The target is a small secreted protein from Sordariomycetes.

Target sequence: MRLSIVNFLGLLGVSSHVAAYTPLNITALSTRNGYSVIECWQIDSIPVEARAALNYAFGGDLTRAEWSIIQPRTTVGEAWAPAVQLTVIVNGLIRITSPAPKNASQAMPLPGSEDAAQPPETTLAYIQPGTVSSSLVIAADMKNMSVHAGHFTEFPGDEPTVLVQIPWAGNAAPEHTVLGEGPCHRGSWTF

Starting binder sequence: MLTVPEFSQEKTDKFDKLLARLEGEDLNDEVEQLFGETKFQLEGHKSDNGDAKESRKEIRKVIKQLEKAIDKVLAENKAAKAAA

A model of the two together, with the target as the first chain:
């Protein structure tokens, strides 16, 4: 169905401006009804072009950076974000399961497996360097909000997993819109 | 019987070929999760000195599932393009 000539021209103008950039979507560990959950957050950031870069500024003041080295072949039991923080993976691979299974030894092997009626449906995220959609995770599932369950993490590689973890002051997460449950998808990126 | 490194290399090559088929394609949740799980299982196998037989069975299973999911997404994407 075709739009009217006036609507068509107006839509073209608006579409050209809106289609000039790709939103920044970051997988986040959040809290829902006292449980850690994985969500996809569209960060409220309009990028700025600067020479060869498209720059997305997001979030407020940062406090410090932490260089974290996790030994090869590590599984971490139920855990929570110690602060609302940005996590950048530099090396390795993480499988995050959230909410953590009631028995950590029974971590979900595949997406879409049916969970028990308690707890909420568990989802998985895979975090690894090398893509715009998988190199970052925002951890905001703090224990005082996620009282019923935290998350579960696995580091399967034969080399250390290396992270930079950077808390935001006041545990203030970046402004965002929740796009849905589960991790952000890789998808195709156009710039 | 392939050694652990030989098996890992064979399956990593297969995985890389499957990933290459997705270049420039719209993905769905199933493909994204199977891609992540396949990578997870391959990395675990490279590190595992013990239960290689069970790990290999799981890797074969997840790669077969991933290939099937990719075939489906590519067919759907092609049909969507033809309809546009």
């Amino acid at each position: 169905m075709r739009l009217s000539i006036v609507n068509f021209l107006g839509l073209l103008g608006v579409s050209s401006h809106v289609a000039a950039y790709t939103p920044l979507n970051i997988t986040a560990l959040s809290t829902r009804n006292g449980y850690s959950v994985i969500e996809c957050w569209q960060i409220d950031s309009i990028p700025v072009e600067a020479r060869a870069a498209l720059n997305y500024a997001f979030g407020g003041d940062l406090t410090r950076a932490e260089w974290s080295i996790i030994q090869p072949r590590t599984t971490v039991g139920e855990a929570w974000a110690p602060a609302v923080q940005l996590t950048v993976i530099v090396n390795g691979l993480i499988r995050i399961t959230s909410p953590a299974p009631k028995n950590a030894s029974q971590a979900m092997p595949l997406p879409g497996s049916e969970d028990a009626a308690q707890p909420p449906e568990t989802t998985l995220a895979y975090i690894q360097p090398g893509t715009v959609s998988s190199s970052l995770v925002i951890a905001a599932d703090m224990k005082n909000m996620s009282v019923h369950a935290g998350h579960f993490t696995e580091f399967p590689g034969d080399e250390p997993t290396v992270l930079v973890q950077i808390p935001w002051a006041g545990n203030a997460a970046p402004e965002h819109t929740v796009l849905g449950e589960g991790p952000c998808h890789r998808g195709s990126w156009t710039f | 019987m392939l050694t652990v490194p030989e098996f890992s290399q064979e399956k990593t090559d297969k995985f890389d070929k499957l990933l290459a088929r997705l270049e420039g394609e719209d993905l769905n949740d199933e493909v994204e999760q199977l891609f992540g799980e396949t990578k997870f299982q391959l990395e675990g196998h490279k590190s595992d000195n013990g239960d290689a037989k069970e790990s290999r069975k799981e890797i074969r299973k997840v790669i077969k599932q991933l290939e099937k999911a990719i075939d489906k997404v590519l067919a759907e994407n092609k049909a969507a393009k033809a309809a546009a």

All structures and outcomes here are computed predictions, and none was measured in an experiment.

The first mutant carried G36A, in the binder's second helix, where Gly36 only grazed the target's Tyr126. The predicted verdict on G36A was a large setback. The mutant could not be placed on the target with confidence, so the starting design remained the reference for comparison. Glycine has no side chain, and the helix may have lain too close to the target here to accommodate even a methyl group.

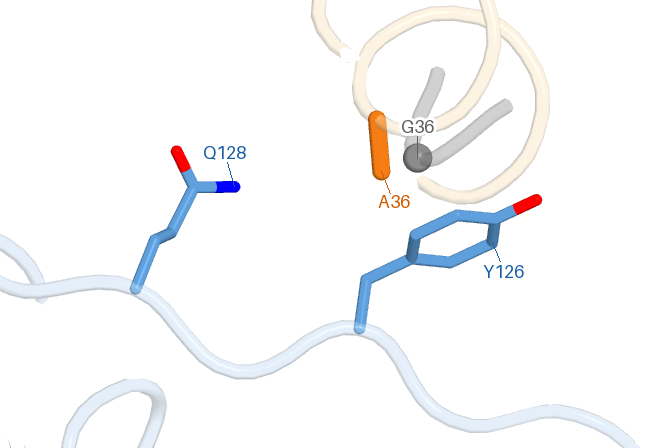
G36A near the target's Tyr126 and Gln128, with the old residue in gray, the new side chain in orange and target residues in blue. Here and below, any dashes link polar atoms that lie close in one sampled model; a bond that most other predictions lack is treated as absent in the text.

L34M changed a leucine on the same helix that had no consistent contact with the target. With this mutation, predicted binding went down. No reliable bound arrangement emerged, and Leu34 was kept. The contacts did not explain the loss, although leucine may have supported the binder's own fold better than the more flexible methionine.

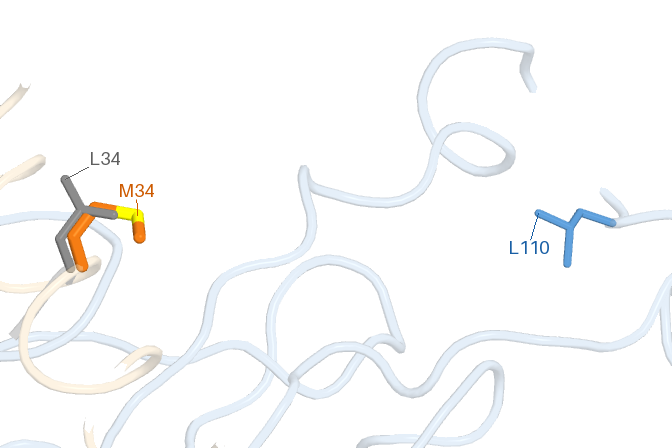
L34M in the binder, shown with the target's Leu110.

N49E put a negative charge in a binder loop, replacing an asparagine that made no lasting contact with the target. Carrying N49E, the binder was expected to attach about as firmly as before. Glu49 found no steady partner either, which probably explained the indifference, and the reference was unchanged.

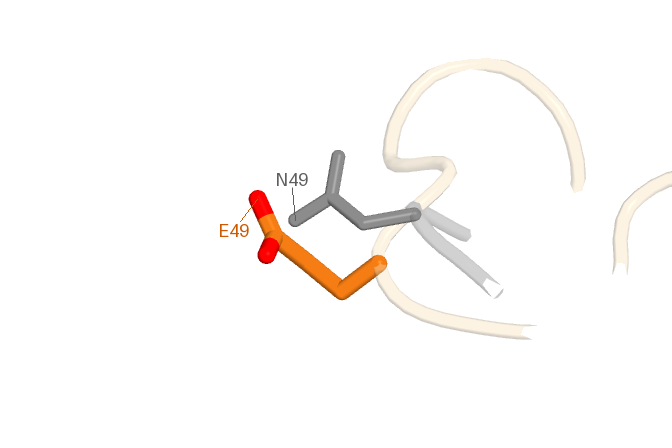
N49E, with no target residue near enough to be drawn.

N49D replaced the same unengaged asparagine with aspartate, which has nearly the same shape but is charged. With N49D made, modelled binding was comparable to the reference. Asp49 also lacked a steady target contact, while the binder's Lys39 came to rest against the target's Gln128. The loop seemed to tolerate an acid of either length without profiting from it, and Asn49 stayed.

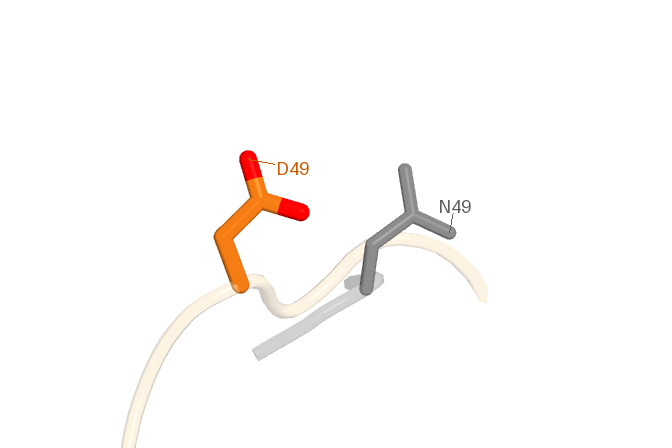
N49D, with no target residue within drawing distance.

E37W exchanged a second-helix glutamate for tryptophan. Glu37 had formed a salt bridge with the target's Arg95, and it both hydrogen-bonded to and lay against the target's Tyr126. In the predictions, E37W amounted to a major setback. No convincing complex was found, and the mutation was dropped. Tryptophan cannot supply the negative charge that paired with the arginine, and its bulky rings probably fitted poorly against these target strands.

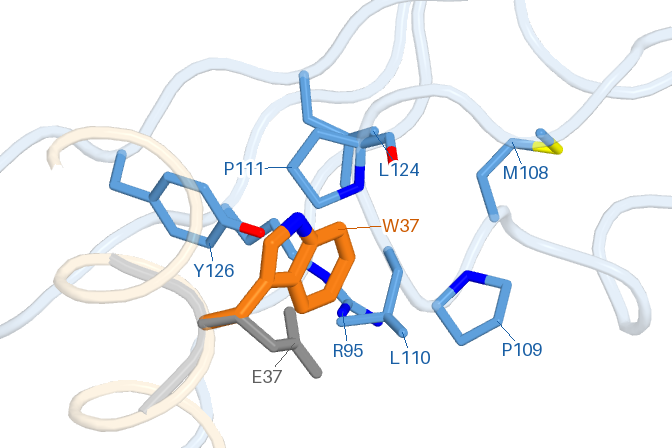
E37W laid onto the earlier design's pose, among target residues including Arg95, Leu124 and Tyr126.

F40M altered a binder phenylalanine that nestled among the target's Leu93, Arg95, Tyr126, Glu154 and Pro156. When methionine took its place, computed binding fell sharply. The mutant had no dependable position on the target and was set aside. Methionine is also hydrophobic, but a thin, flexible chain probably could not cover this patch as a flat, rigid ring did.

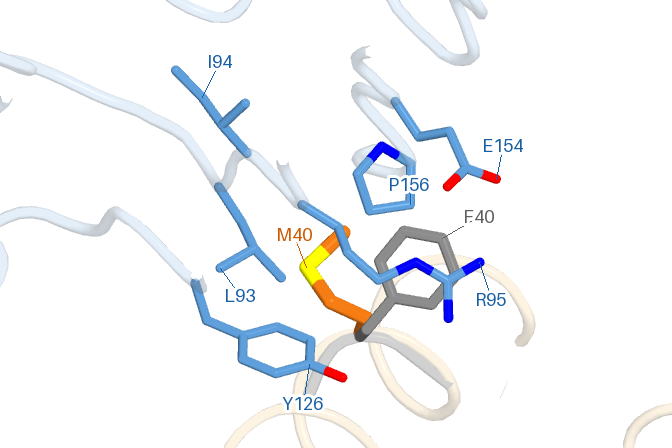
F40M laid onto the earlier design's pose, with the target's Leu93, Ile94, Arg95, Tyr126, Glu154 and Pro156.

K46E reversed a charge farther along the second helix, where Lys46 just brushed the target's Asp158. With glutamate there, the binder was predicted to hold on far less firmly. Its placement became uncertain, and Lys46 was retained. Charge repulsion was a plausible cause: the binder's Glu43 already sat close to Asp158, and the mutation replaced a compensating positive charge with yet another acid.

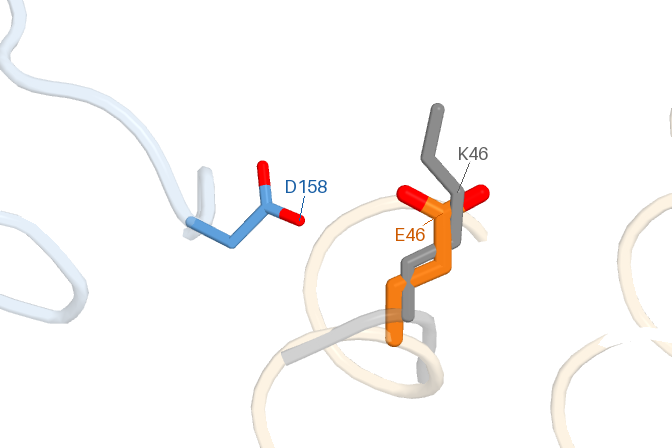
K46E laid onto the earlier design's pose, beside the target's Asp158.

F40Y added a hydroxyl to the binder's Phe40, the ring surrounded by the target's Leu93, Arg95, Tyr126, Glu154 and Pro156. With this mutation, binding was expected to be much poorer. There was no trustworthy complex to inspect, and phenylalanine stayed. The hydroxyl may have lacked room or a hydrogen-bond partner. Together with the methionine result, this suggested a site sensitive to the exact shape of the side chain.

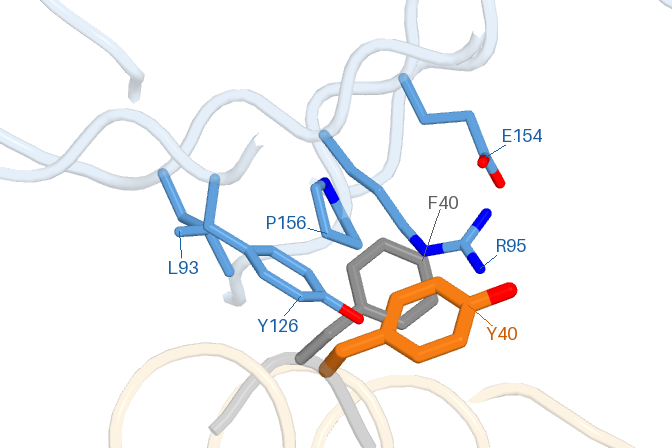
F40Y with the target's Leu93, Arg95, Tyr126, Glu154 and Pro156.

F35I put a smaller, branched side chain in place of a second-helix phenylalanine that only skimmed the target's Gln128 and Arg186. The computed result for F35I was an improvement, and the mutant became the reference. Ile35 had no steady target contact itself. However, the binder's Leu27 now leaned on Arg186, and its Lys39 lay against Gln128 and hydrogen-bonded to it. Removing the ring may have let these neighbours settle more closely onto the target.

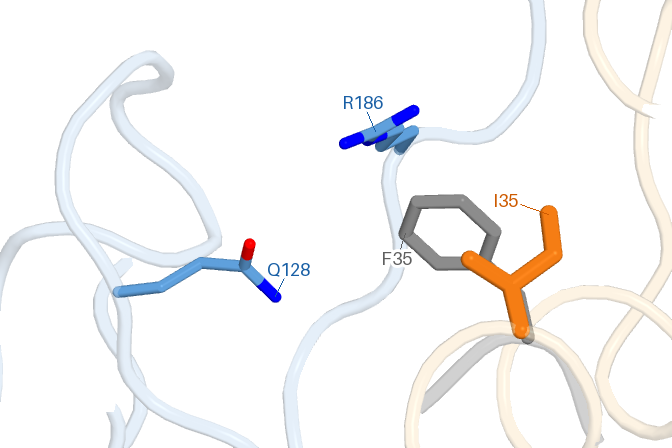
F35I near the target's Gln128 and Arg186.

G44K, made on top of F35I, replaced a second-helix glycine that had only a glancing contact with the target's Pro156. With lysine in this position, predicted binding went up, and G44K joined the reference. Lys44 touched Pro156 just as lightly, so direct contacts did not account for the gain. Lysine favors a helix more than glycine does, and its charge may also have suited the region around the target's Asp158.

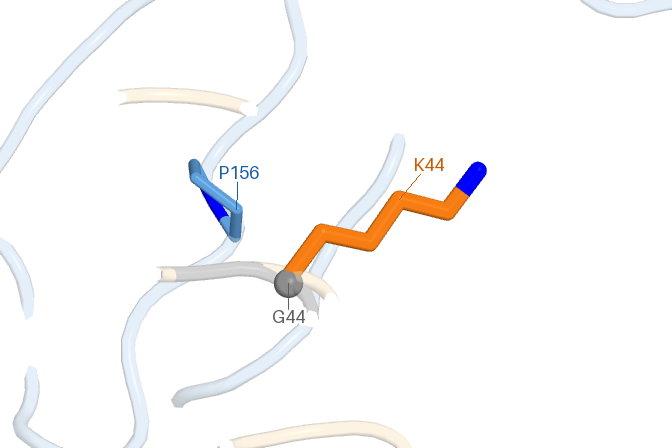
G44K beside the target's Pro156.

G36A was next made in the reference containing F35I and G44K, where Gly36 still only grazed the target's Tyr126. Carrying the alanine, this binder was modelled as attaching far less firmly. Ala36 pressed against Tyr126, but the binder's Glu32 lost its hydrogen bond to the backbone of the target's Gly187, and its Lys39 no longer rested on the target's Gln128. Glycine was kept. In both backgrounds, the methyl group may have acted as a wedge between helix and target.

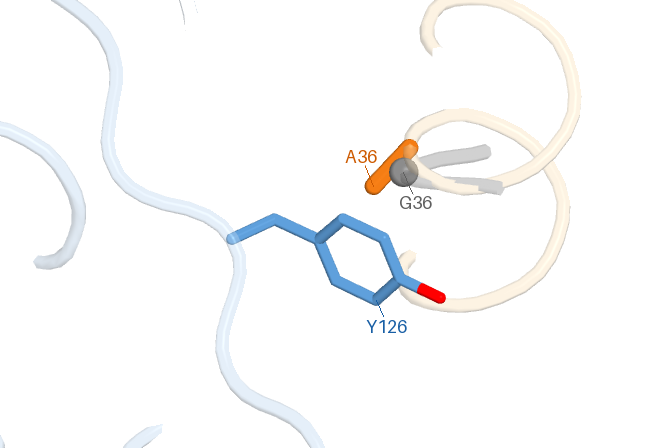
G36A next to the target's Tyr126.

D48G removed the side chain from a binder loop aspartate that scarcely reached the target's Arg73. The prediction for D48G was an improvement, and it was carried forward with F35I and G44K. Gly48 remained at the fringe of Arg73, while the binder's Asn49 took over from Ser47 in packing against that arginine. Relative to the previous reference, the binder's Ser47 also gained contact with the target's Gly157, and its Glu43 with the target's Leu93. Glycine allows backbone angles that other residues resist, which perhaps helped the loop turn more comfortably.

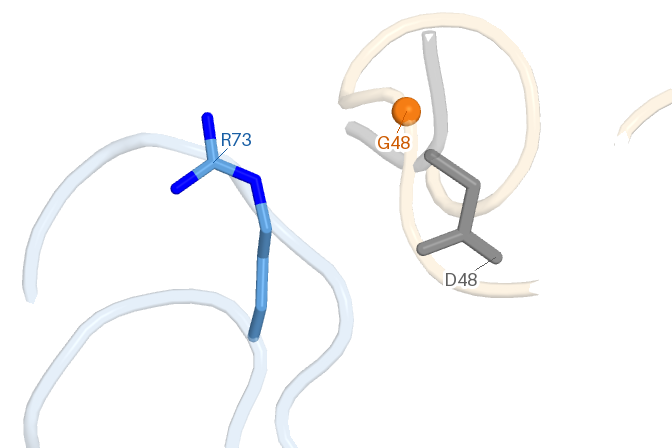
D48G near the target's Arg73.

S47D introduced an acid at the end of the second helix. Ser47 had hydrogen-bonded to the target's Arg73 through its backbone and to the backbone of the target's Pro156 through its hydroxyl, while lying against the adjoining Gly157 and Asp158. Once S47D was made, binding was predicted to be far poorer. Asp47 formed a salt bridge with Arg73, but the binder's Phe40 lost its packing with the target's Tyr126, as did its Glu43 with the target's Leu93 and Gly157. The new charge pair apparently could not repay the loss of serine's snug fit, so Ser47 stayed.

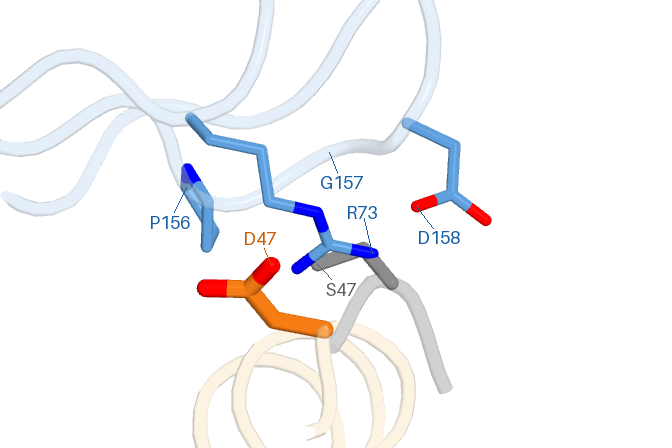
S47D with the target's Arg73, Pro156, Gly157 and Asp158.

D29S removed a charge near the other end of that helix, where Asp29 sat against the target's His185 and hydrogen-bonded to it. With serine substituted, modelled binding stayed about where it was. Ser29 kept the packing without the hydrogen bond, while the binder's Leu19, Leu22 and Glu25 picked up contacts with the target's Trp189. These changes may have offset one another, and the mutation was not adopted.

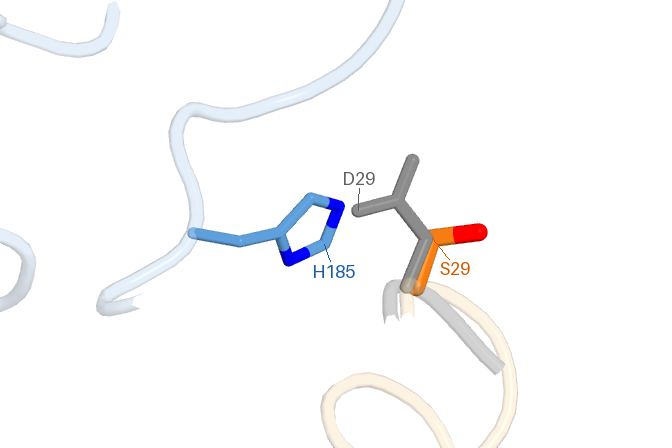
D29S beside the target's His185.

S47L put a larger, hydrophobic residue in place of the binder's Ser47, which hydrogen-bonded to the target's Arg73 and Pro156 and nestled against its Gly157 and Asp158. Bearing S47L, the binder was expected to attach much less firmly. Leu47 lay against Arg73, which gained hydrogen bonds to the binder's backbone at Glu43 and Lys44. However, the binder's Asn49 lost its packing with that arginine, as did its Phe40 with the target's Tyr126. Serine was again retained. Both replacements were bigger and lacked its hydroxyl, so size and hydrogen bonding may each have mattered.

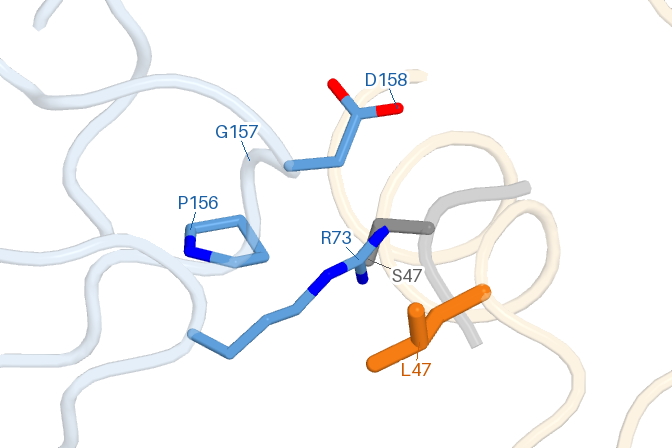
S47L with the target's Arg73, Pro156, Gly157 and Asp158.

N49L changed the binder's loop asparagine, which in this reference rested on the target's Arg73. With leucine there, predicted binding was comparable. Leu49 touched both Arg73 and the target's Pro156, and the binder's Ser47 regained its packing against Arg73. The extra contacts were perhaps too peripheral to be worth much, and the reference did not change.

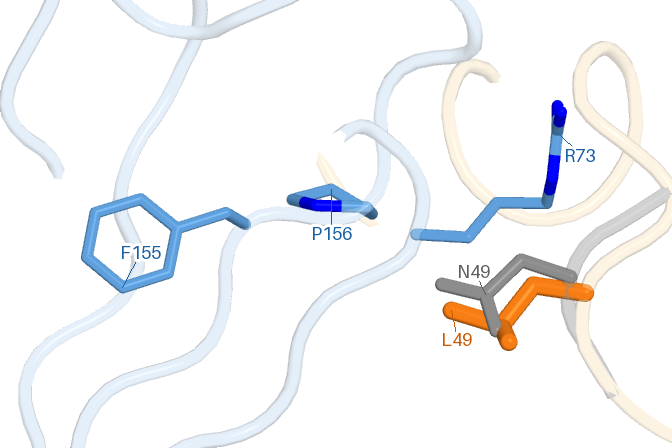
N49L near the target's Arg73, Phe155 and Pro156.

D29E kept the charge of the binder's Asp29 but lengthened the side chain that touched and hydrogen-bonded to the target's His185. In the modelling, D29E came out as a neutral change. Glu29 still lay against His185 without the hydrogen bond, and the binder's Leu27 gained contact with the target's Gly187. As with serine, that hydrogen bond appeared dispensable or easily compensated. Asp29 stayed in the reference.

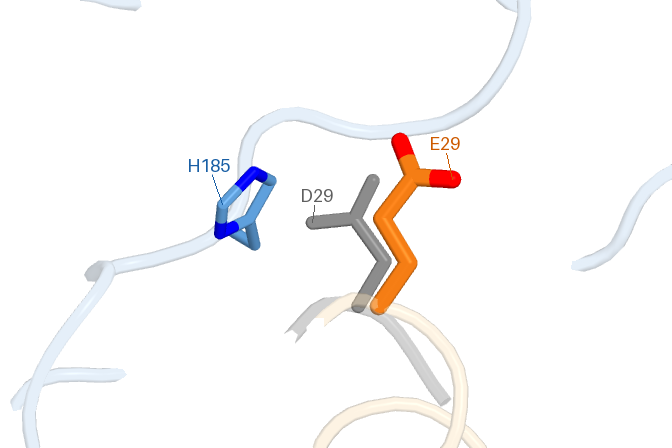
D29E beside the target's His185.

The best design overall carried F35I, G44K and D48G. It was predicted to bind far better than the starting design, with a confidently modelled interface.

Final binder sequence: MLTVPEFSQEKTDKFDKLLARLEGEDLNDEVEQLIGETKFQLEKHKSGNGDAKESRKEIRKVIKQLEKAIDKVLAENKAAKAAA

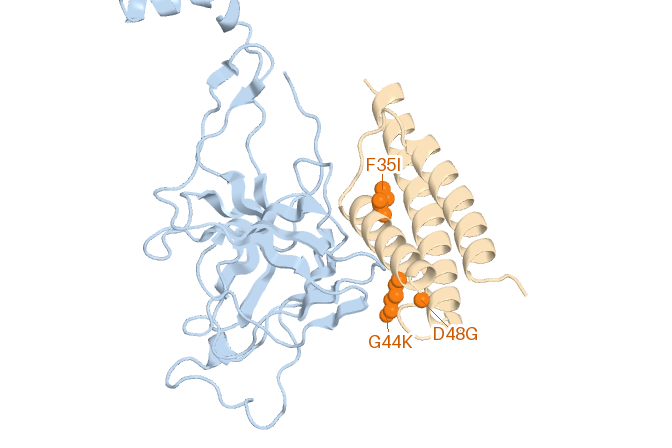
The whole final complex, with the target in pale blue, the binder in pale orange and the side chains that differ from the start as orange spheres.

For this target, the predictions favored a helix laid closely against the strands bearing Arg95, Tyr126 and Glu154. At its centre, the binder did best with phenylalanine at position 40, glutamate at 37 to pair with the target's Arg95 and Tyr126, and glycine at 36. At one end, the binder's small Ser47 fitted the target loop from Pro156 to Asp158. Toward the other, the binder's Asp29, Glu32 and Gln33 met the target's His185, with Glu32 also reaching Arg186 and Gln33 the backbone of Leu124. The binder's Lys39 added a hydrogen bond to the target's Gln128.

Around those contacts, the predictions preferred isoleucine at binder position 35, lysine at 44 and glycine at 48, although none touched the target much, and they tolerated every substitution tried at 29 and 49. They argued against methionine at 34 and, more strongly, against alanine at 36, tryptophan at 37, methionine or tyrosine at 40, glutamate at 46 near the target's Asp158, and a larger residue such as aspartate or leucine at 47.